# Side-chain changes in a minibinder for a bacterial nucleotidyltransferase

The target is a nucleotidyltransferase family protein from Parerythrobacter jejuensis. Its site combines strands bearing nonpolar and acidic side chains with neighboring loops and a helical stretch. All structures and binding outcomes here are computed, not measured.

Target sequence: MMSPDLIASLVMVTRVMGEMQDEWWIIGSAAVALHGADPGPVADIDILLSERDASQLFPQLGIPIAPGGAHHQFASTVFGIWNDPPISVEFMAGLRVMRDSRMQDLQLHTRTPVTAGTVLVYVPTRPELEGMLRLFDRPKDAARLGALRLLD

Starting binder, 69 residues: SFTAEEKENAEKLMEALLKTSKEKGEELSEEEKKELEKYFENDDEYYFKKFINKRSHLFTPSELHVLAF

Folding the sequences together gives this model.
């Protein structure tokens, strides 16, 4: 069951994403919730988008264009946070994940449209979302995998 | 709740927040400091992240990225 704050935030997301040229995905716990599983409380909405769309979007939202990176697990060519919605939105482009001592590009190839309230958003297909969670390989990703499997 | 690594990262973010907020003339009130410490001590990741995100302008994107997704 999605909270009113999540639905309201997703409405605002669709308003700003309407001019994007490339495919985009909601990932993380919000994507798990959008598939109908219970990921626990959703603290933010994580959006994967193209670098060119981020370059167009961030100035419109007043978000500086800058790389995101931690030296441990994850890096993004572009990362920014939009706090206008009730639930903060995290935008990332060029997401890479440390696995087997190597930074690996995250590439998503499939998406499922999902109706949230009155708007349409996009998440990875369930197989691709599960593969992404296995690649991330954190305790919270395992919990999210478990939540998805309860839908079976 | 936080893993050990996530707890260490959260502690670093709290330290950065306290330093940067003071430097920029946006020092947290004593009530706000107690609120933040409570979320950290109780492993309340949801409210800790909301507290940090509300003040995201005080951080670099790289600092914030450690809490992402």
């Amino acid at each position: 069951m999605m909270s009113p704050d999540l639905i309201a935030s997703l409405v605002m997301v669709t308003r700003v994403m309407g001019e994007m040229q490339d495919e985009w995905w909601i990932i993380g716990s919000a994507a798990v919730a959008l598939h109908g599983a219970d990921p626990g409380p959703v603290a933010d909405i994580d959006i994967l988008l193209s670098e060119r769309d981020a370059s167009q979007l961030f100035p419109q939202l007043g978000i500086p264009i800058a790389p995101g990176g931690a030296h441990h697990q994850f890096a993004s060519t572009v990362f920014g946070i939009w706090n206008d919605p009730p639930i903060s939105v995290e935008f990332m482009a060029g997401l890479r994940v440390m696995r087997d001592s190597r930074m690996q590009d995250l590439q998503l190839h499939t998406r499922t449209p999902v109706t949230a309230g009155t708007v349409l958003v996009y998440v990875p297909t369930r197989p691709e979302l599960e593969g992404m969670l296995r690649l991330f390989d954190r305790p919270k990703d395992a919990a999210r995998l478990g939540a998805l499997r309860l839908l079976d | 709740s936080f893993t050990a690594e996530e707890k260490e990262n959260a502690e670093k973010l709290m330290e950065a927040l306290l330093k940067t907020s003071k430097e920029k003339g946006e020092e947290l009130s004593e009530e706000e400091k107690k609120e933040l410490e409570k979320y950290f001590e109780n492993d309340d990741e949801y409210y800790f992240k909301k507290f940090i995100n509300k003040r995201s302008h005080l951080f670099t994107p790289s600092e914030l990225h450690v809490l992402a997704f």

The binder meets the site mainly through helix 3, helix 4 and its C-terminal tail. Each trial is compared with the reference, the best design so far. Residues belong to the binder unless marked as the target's.

## Trial 1: Val66Ala

When Val66Ala is applied, predicted binding stays about the same. In helix 4, valine grazes target Ala70 and alanine grazes target His71, trading one marginal contact for another.

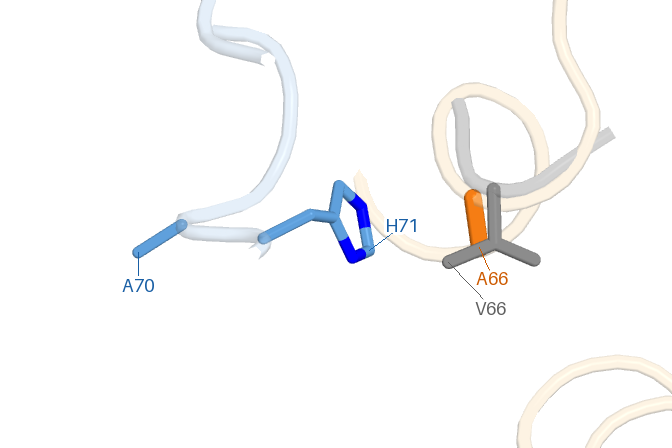
Val66Ala near target Ala70 and His71, with the old side chain gray, the new one orange and target residues blue. In every panel, a dashed line is a polar contact in that particular model; a bond that most other predictions lack is treated as absent in the text.

## Trial 2: Tyr46Ala, His65Leu

The binder bearing Tyr46Ala and His65Leu performs like the reference in the prediction. In helix 3, Ala46 retains target Ala43 but gives up target Pro41 and Val42. In helix 4, leucine cannot make histidine's hydrogen bond to target Ser76, but it stays against target Phe74 and Phe79 and reaches target Gly69 through His71. Gains may offset losses.

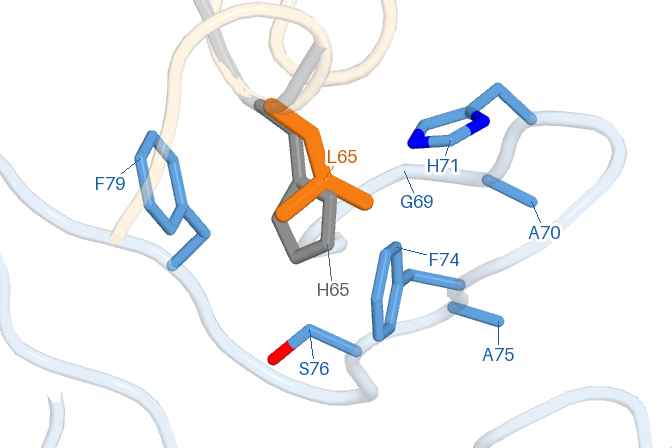
His65Leu with target His71, Phe74, Ser76 and Phe79.

## Trial 3: Lys50Arg, Ser62Asp

Against the target, the variant with Lys50Arg and Ser62Asp is predicted to perform better than the reference. Lys50 in helix 3 only brushes target Pro86, whereas arginine rests against target Ala43. In helix 4, Asp62 turns serine's glancing contact into hydrogen bonds with the backbone of target Gly69 and Ala70, a natural role for a carboxylate. Either change could be responsible, and both carry forward.

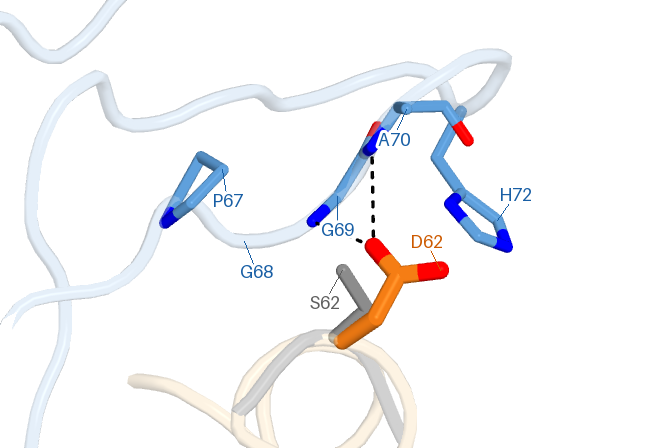
Ser62Asp beside the target loop containing Gly69 and Ala70.

## Trial 4: Thr3Ile, Leu64Gln

With Thr3Ile and Leu64Gln, the binder likely ranks below the reference. Position 3, near the N-terminus, still touches target Pro139, and position 64 in helix 4 still touches target Ile81. A polar amide may suit that isoleucine less than leucine does, and Lys49 also loses its salt bridge to target Glu90.

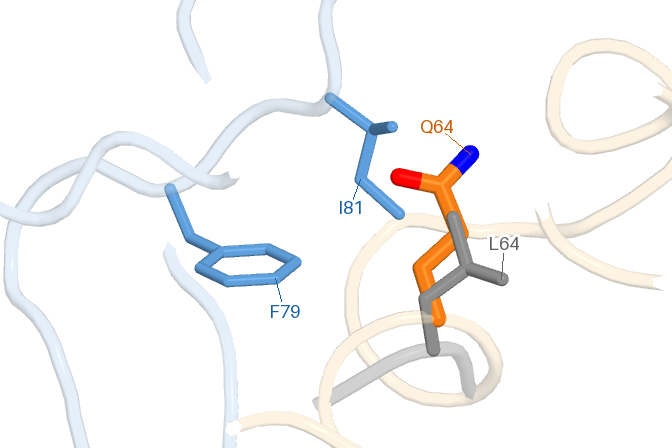
Leu64Gln with target Phe79 and Ile81.

## Trial 5: Phe40Tyr, Phe59Leu, Phe69Ile

The predicted verdict on Phe40Tyr, Phe59Leu and Phe69Ile is stabilizing for binding. Positions 40 (helix 2) and 59 (a loop) make no lasting target contact before or after. Terminal Ile69 fills phenylalanine's largely nonpolar pocket of target Phe74, Met92, Leu95 and Phe136, keeping backbone hydrogen bonds to target Glu90 and Arg138. It may fit more easily, though its share of the gain is not isolated. All three join the reference.

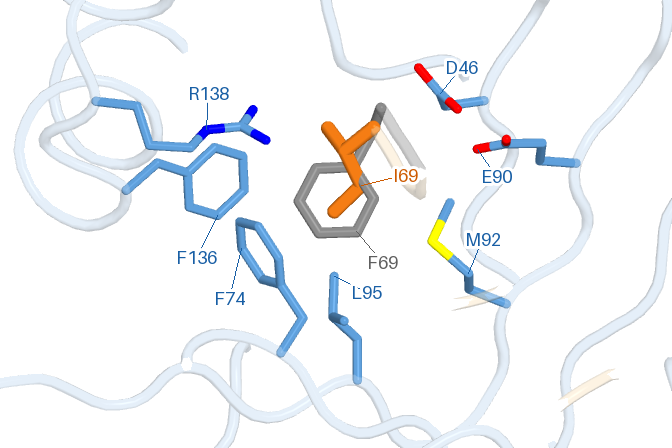
Phe69Ile among target Phe74, Met92, Leu95 and Phe136.

## Trial 6: Asp62Val, Val66Asn

When Asp62Val and Val66Asn are applied, binding should weaken sharply. Valine's side chain cannot replace aspartate's hydrogen bond to the backbone of target Gly69, a plausible part of the cost. Asn66 gains contact with target His72, while Glu6 loses a salt bridge to target Lys140.

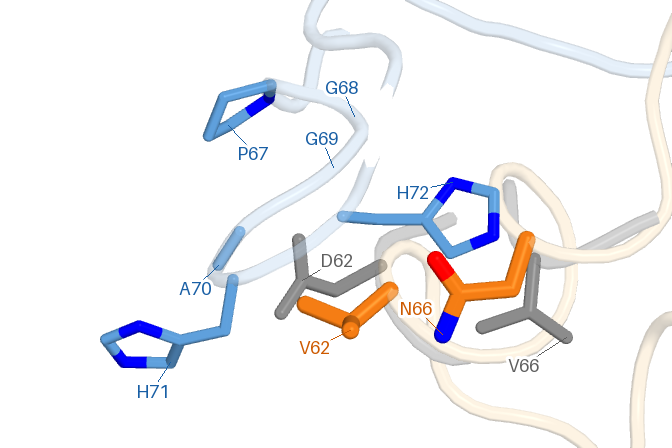
Asp62Val and Val66Asn near target Gly69 and His72.

## Trial 7: Glu45Trp, His65Asn, Val66His

The binder bearing Glu45Trp, His65Asn and Val66His falls far short of the reference in the prediction. The model cannot place it reliably, so its new contacts are unknown. The changes remove the Glu45 carboxylate that pairs with target Lys140 and the His65 ring that lies against target Phe74 and Phe79; either loss could matter.

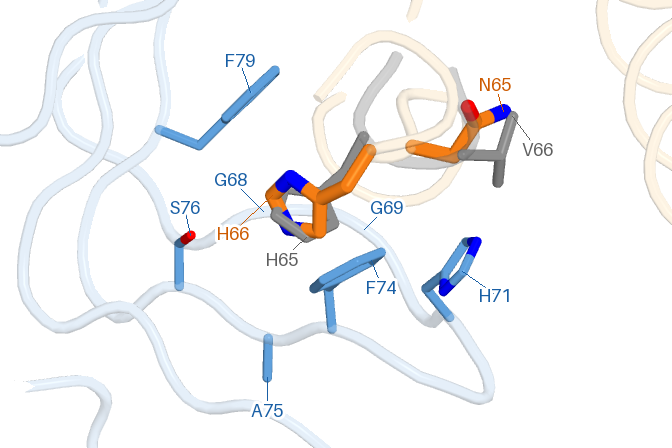
His65Asn and Val66His with target His71, Phe74, Ser76 and Phe79.

## Trial 8: Glu5Asn, His65Leu

Against the target, the variant with Glu5Asn and His65Leu is predicted to perform far worse than the reference. In helix 1, Asn5 drops a faint contact with target His72. Leu65 loses the hydrogen bonds to target Ser76 and Phe74 and, unlike in trial 2, contact with target Phe79. Glu6 and Glu45 both release target Lys140. Leucine's effect may depend on the surrounding sequence.

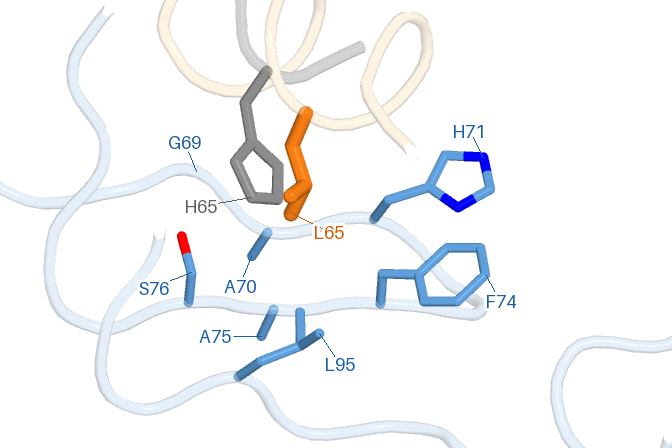
His65Leu with target Gly69, Phe74, Ala75 and Ser76.

## Trial 9: Ala68His

With Ala68His alone, the binder likely ranks far below the reference. Both side chains touch target Phe79 from the tail, but Pro61 now loses target Ala66, and the N-terminal region loses target Pro139 and Lys140. The larger ring may shift how the whole binder sits.

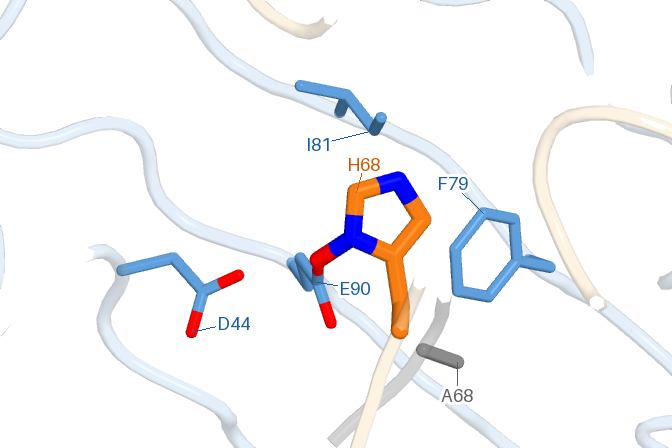
Ala68His with target Asp44, Phe79, Ile81 and Glu90.

## Trial 10: Asp62Glu, Ile69Leu

The predicted verdict on Asp62Glu and Ile69Leu is neutral. The longer Glu62 touches target Gly69 without the hydrogen bond. Leu69 occupies the same pocket, adding contact with target Ile27 and a backbone hydrogen bond to target Arg144. These effects may cancel.

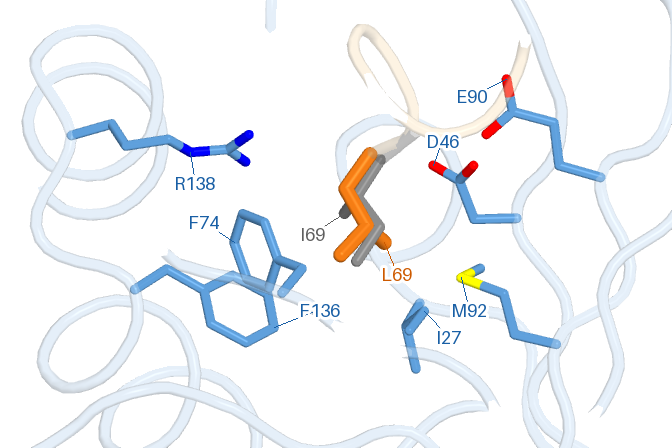
Ile69Leu with target Ile27, Phe74, Met92 and Phe136.

## Trial 11: Pro61Ala

When Pro61Ala is applied, binding should strengthen. Both residues sit at the start of helix 4 against target Ala66 and Phe79, so the contacts do not explain the gain. Removing proline's rigid ring might let the helix settle better. This variant becomes the reference.

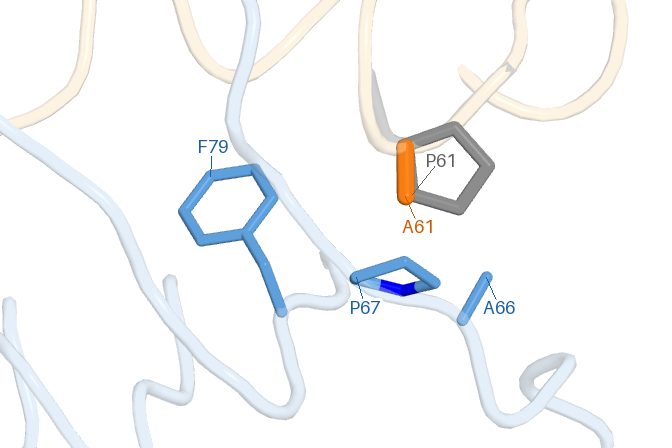
Pro61Ala beside target Ala66, Pro67 and Phe79.

## Trial 12: Lys49Glu, Arg50Glu, Val66Ser

The binder bearing Lys49Glu, Arg50Glu and Val66Ser is predicted to underperform the reference. Lys49 in helix 3 forms salt bridges with target Asp44 and Glu90; glutamate instead brings negative charge close to that aspartate. Repulsion is a likely contributor, although Glu50 also leaves target Ala43 and Ser66 leaves target His71.

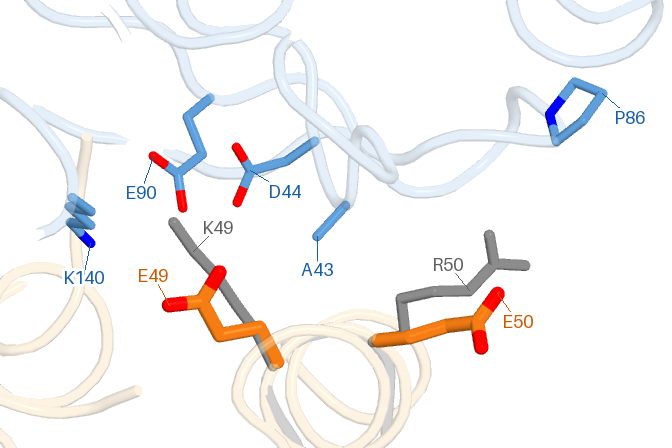
Lys49Glu and Arg50Glu with target Ala43, Asp44 and Glu90.

## Trial 13: Glu5Ser, Glu45Asp

Against the target, the variant with Glu5Ser and Glu45Asp is computed to be on par with the reference. Ser5 loses target His72, and the shorter Asp45 in helix 3 no longer pairs with target Lys140. Both contacts appear dispensable here, perhaps helped by added contact between helix 4 and target Gly68 and Gly69.

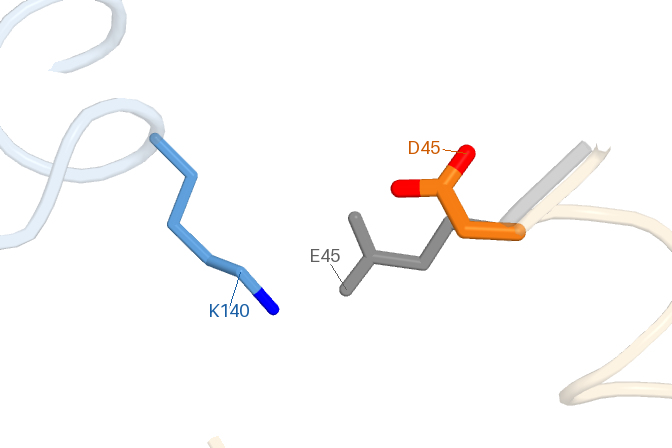
Glu45Asp near target Lys140.

## Trial 14: Val66Ala

With Val66Ala, the binder likely ranks far below the reference, although the same change is neutral in trial 1. Alanine sits more firmly against target His71 than valine does, but Ala61 loses target Ala66 and Phe79, and Ser56 loses target Ile81. In this altered sequence, valine may help position helix 4.

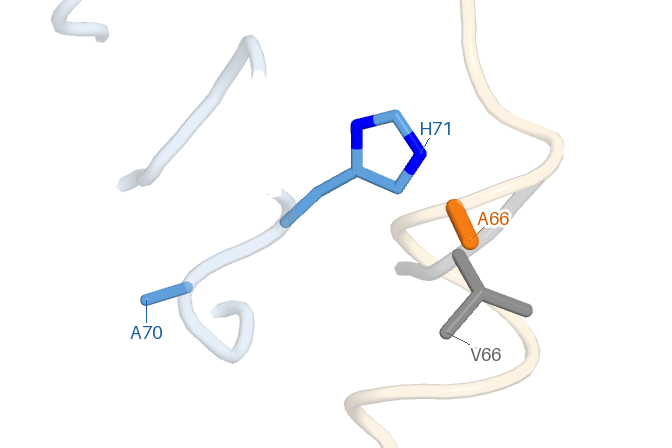
Val66Ala near target Ala70 and His71.

## Trial 15: Ala4Pro

The predicted verdict on Ala4Pro is neutral. Neither residue holds a contact with the target, and proline is often tolerated at the start of a helix, as here in helix 1.

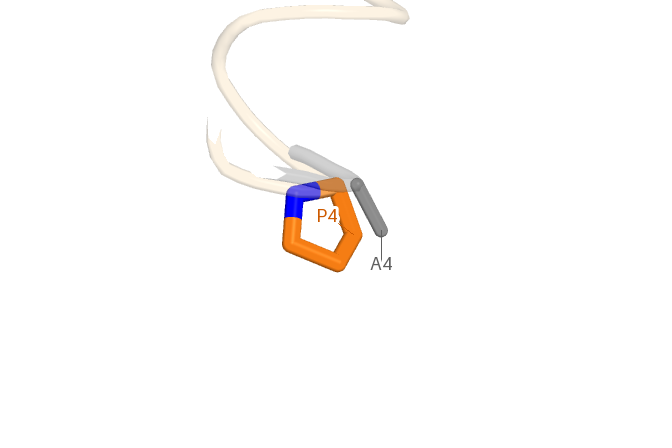
Ala4Pro, with no target residue close enough to draw.

## Trial 16: Glu5Ile, Val66Ala

When Glu5Ile and Val66Ala are applied, binding should weaken greatly. Ile5 loses target His72, and Ala66 loses valine's light touch on target His71. As in trial 14, Ser56 and Ala61 separate from target Ile81 and Ala66, respectively, suggesting that Val66Ala could account for much of the drop.

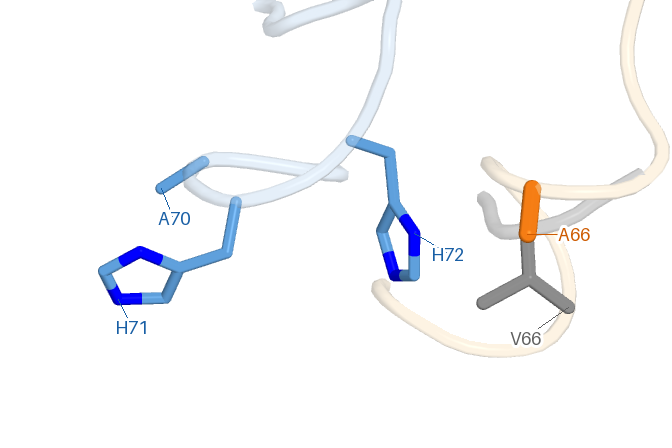
Val66Ala with target Ala70, His71 and His72.

## Trial 17: Ala4Pro, Glu5Ile, Leu64Thr

The binder bearing Ala4Pro, Glu5Ile and Leu64Thr is predicted to trail the reference by a wide margin. Pro4, neutral alone, stays clear of the target, and Ile5 again loses target His72. Thr64 abandons target Ile81 for target Phe79 and a hydrogen bond to the backbone of target Gly69, while Ala61 loses its nonpolar contacts. Helix 4 appears to shift, but the cost cannot be assigned to one change.

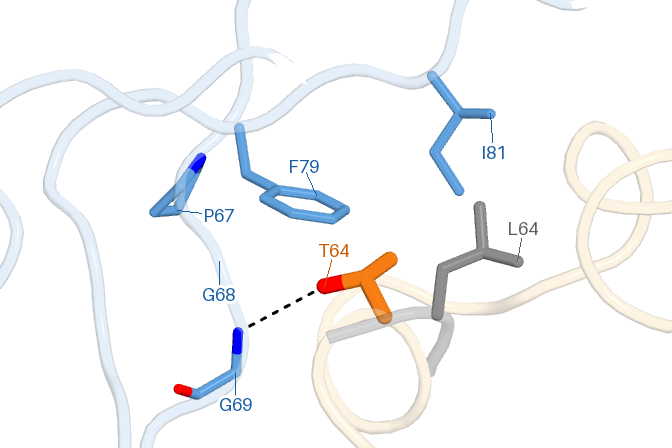
Leu64Thr with target Gly69, Phe79 and Ile81.

## The best design

The best design comes from trial 11 and carries Phe40Tyr, Lys50Arg, Phe59Leu, Pro61Ala, Ser62Asp and Phe69Ile. It is predicted to bind far better than the start, with a confidently modelled interface.

Final sequence: SFTAEEKENAEKLMEALLKTSKEKGEELSEEEKKELEKYYENDDEYYFKRFINKRSHLLTADELHVLAI

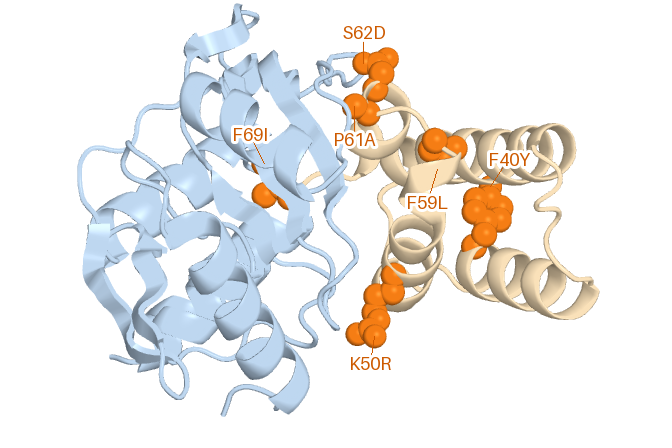
The final complex, with the target pale blue, the binder pale orange and side chains that differ from the start as orange spheres.

## What this target wants

The predictions favor an interface centered on helix 4 and the tail. Position 69 suits isoleucine or leucine in the nonpolar pocket around target Phe74 and Met92. Positions 61 and 68 suit alanine against target Phe79, and position 64 suits leucine against target Ile81. Histidine at 65 offers both ring contacts and a hydrogen bond to target Ser76. Position 62 favors an acidic side chain beside the backbone of target Gly69.

On helix 3, the predictions favor lysine at 49, facing target Asp44 and Glu90, and arginine at 50. The salt bridge from position 45 appears optional.

Changes to avoid are histidine at 68 and, once the other improvements are in place, alanine at 66, each predicted to be costly alone. Evidence from combined changes also argues against acids at 49 and 50, valine at 62, polar residues at 64 and replacing His65.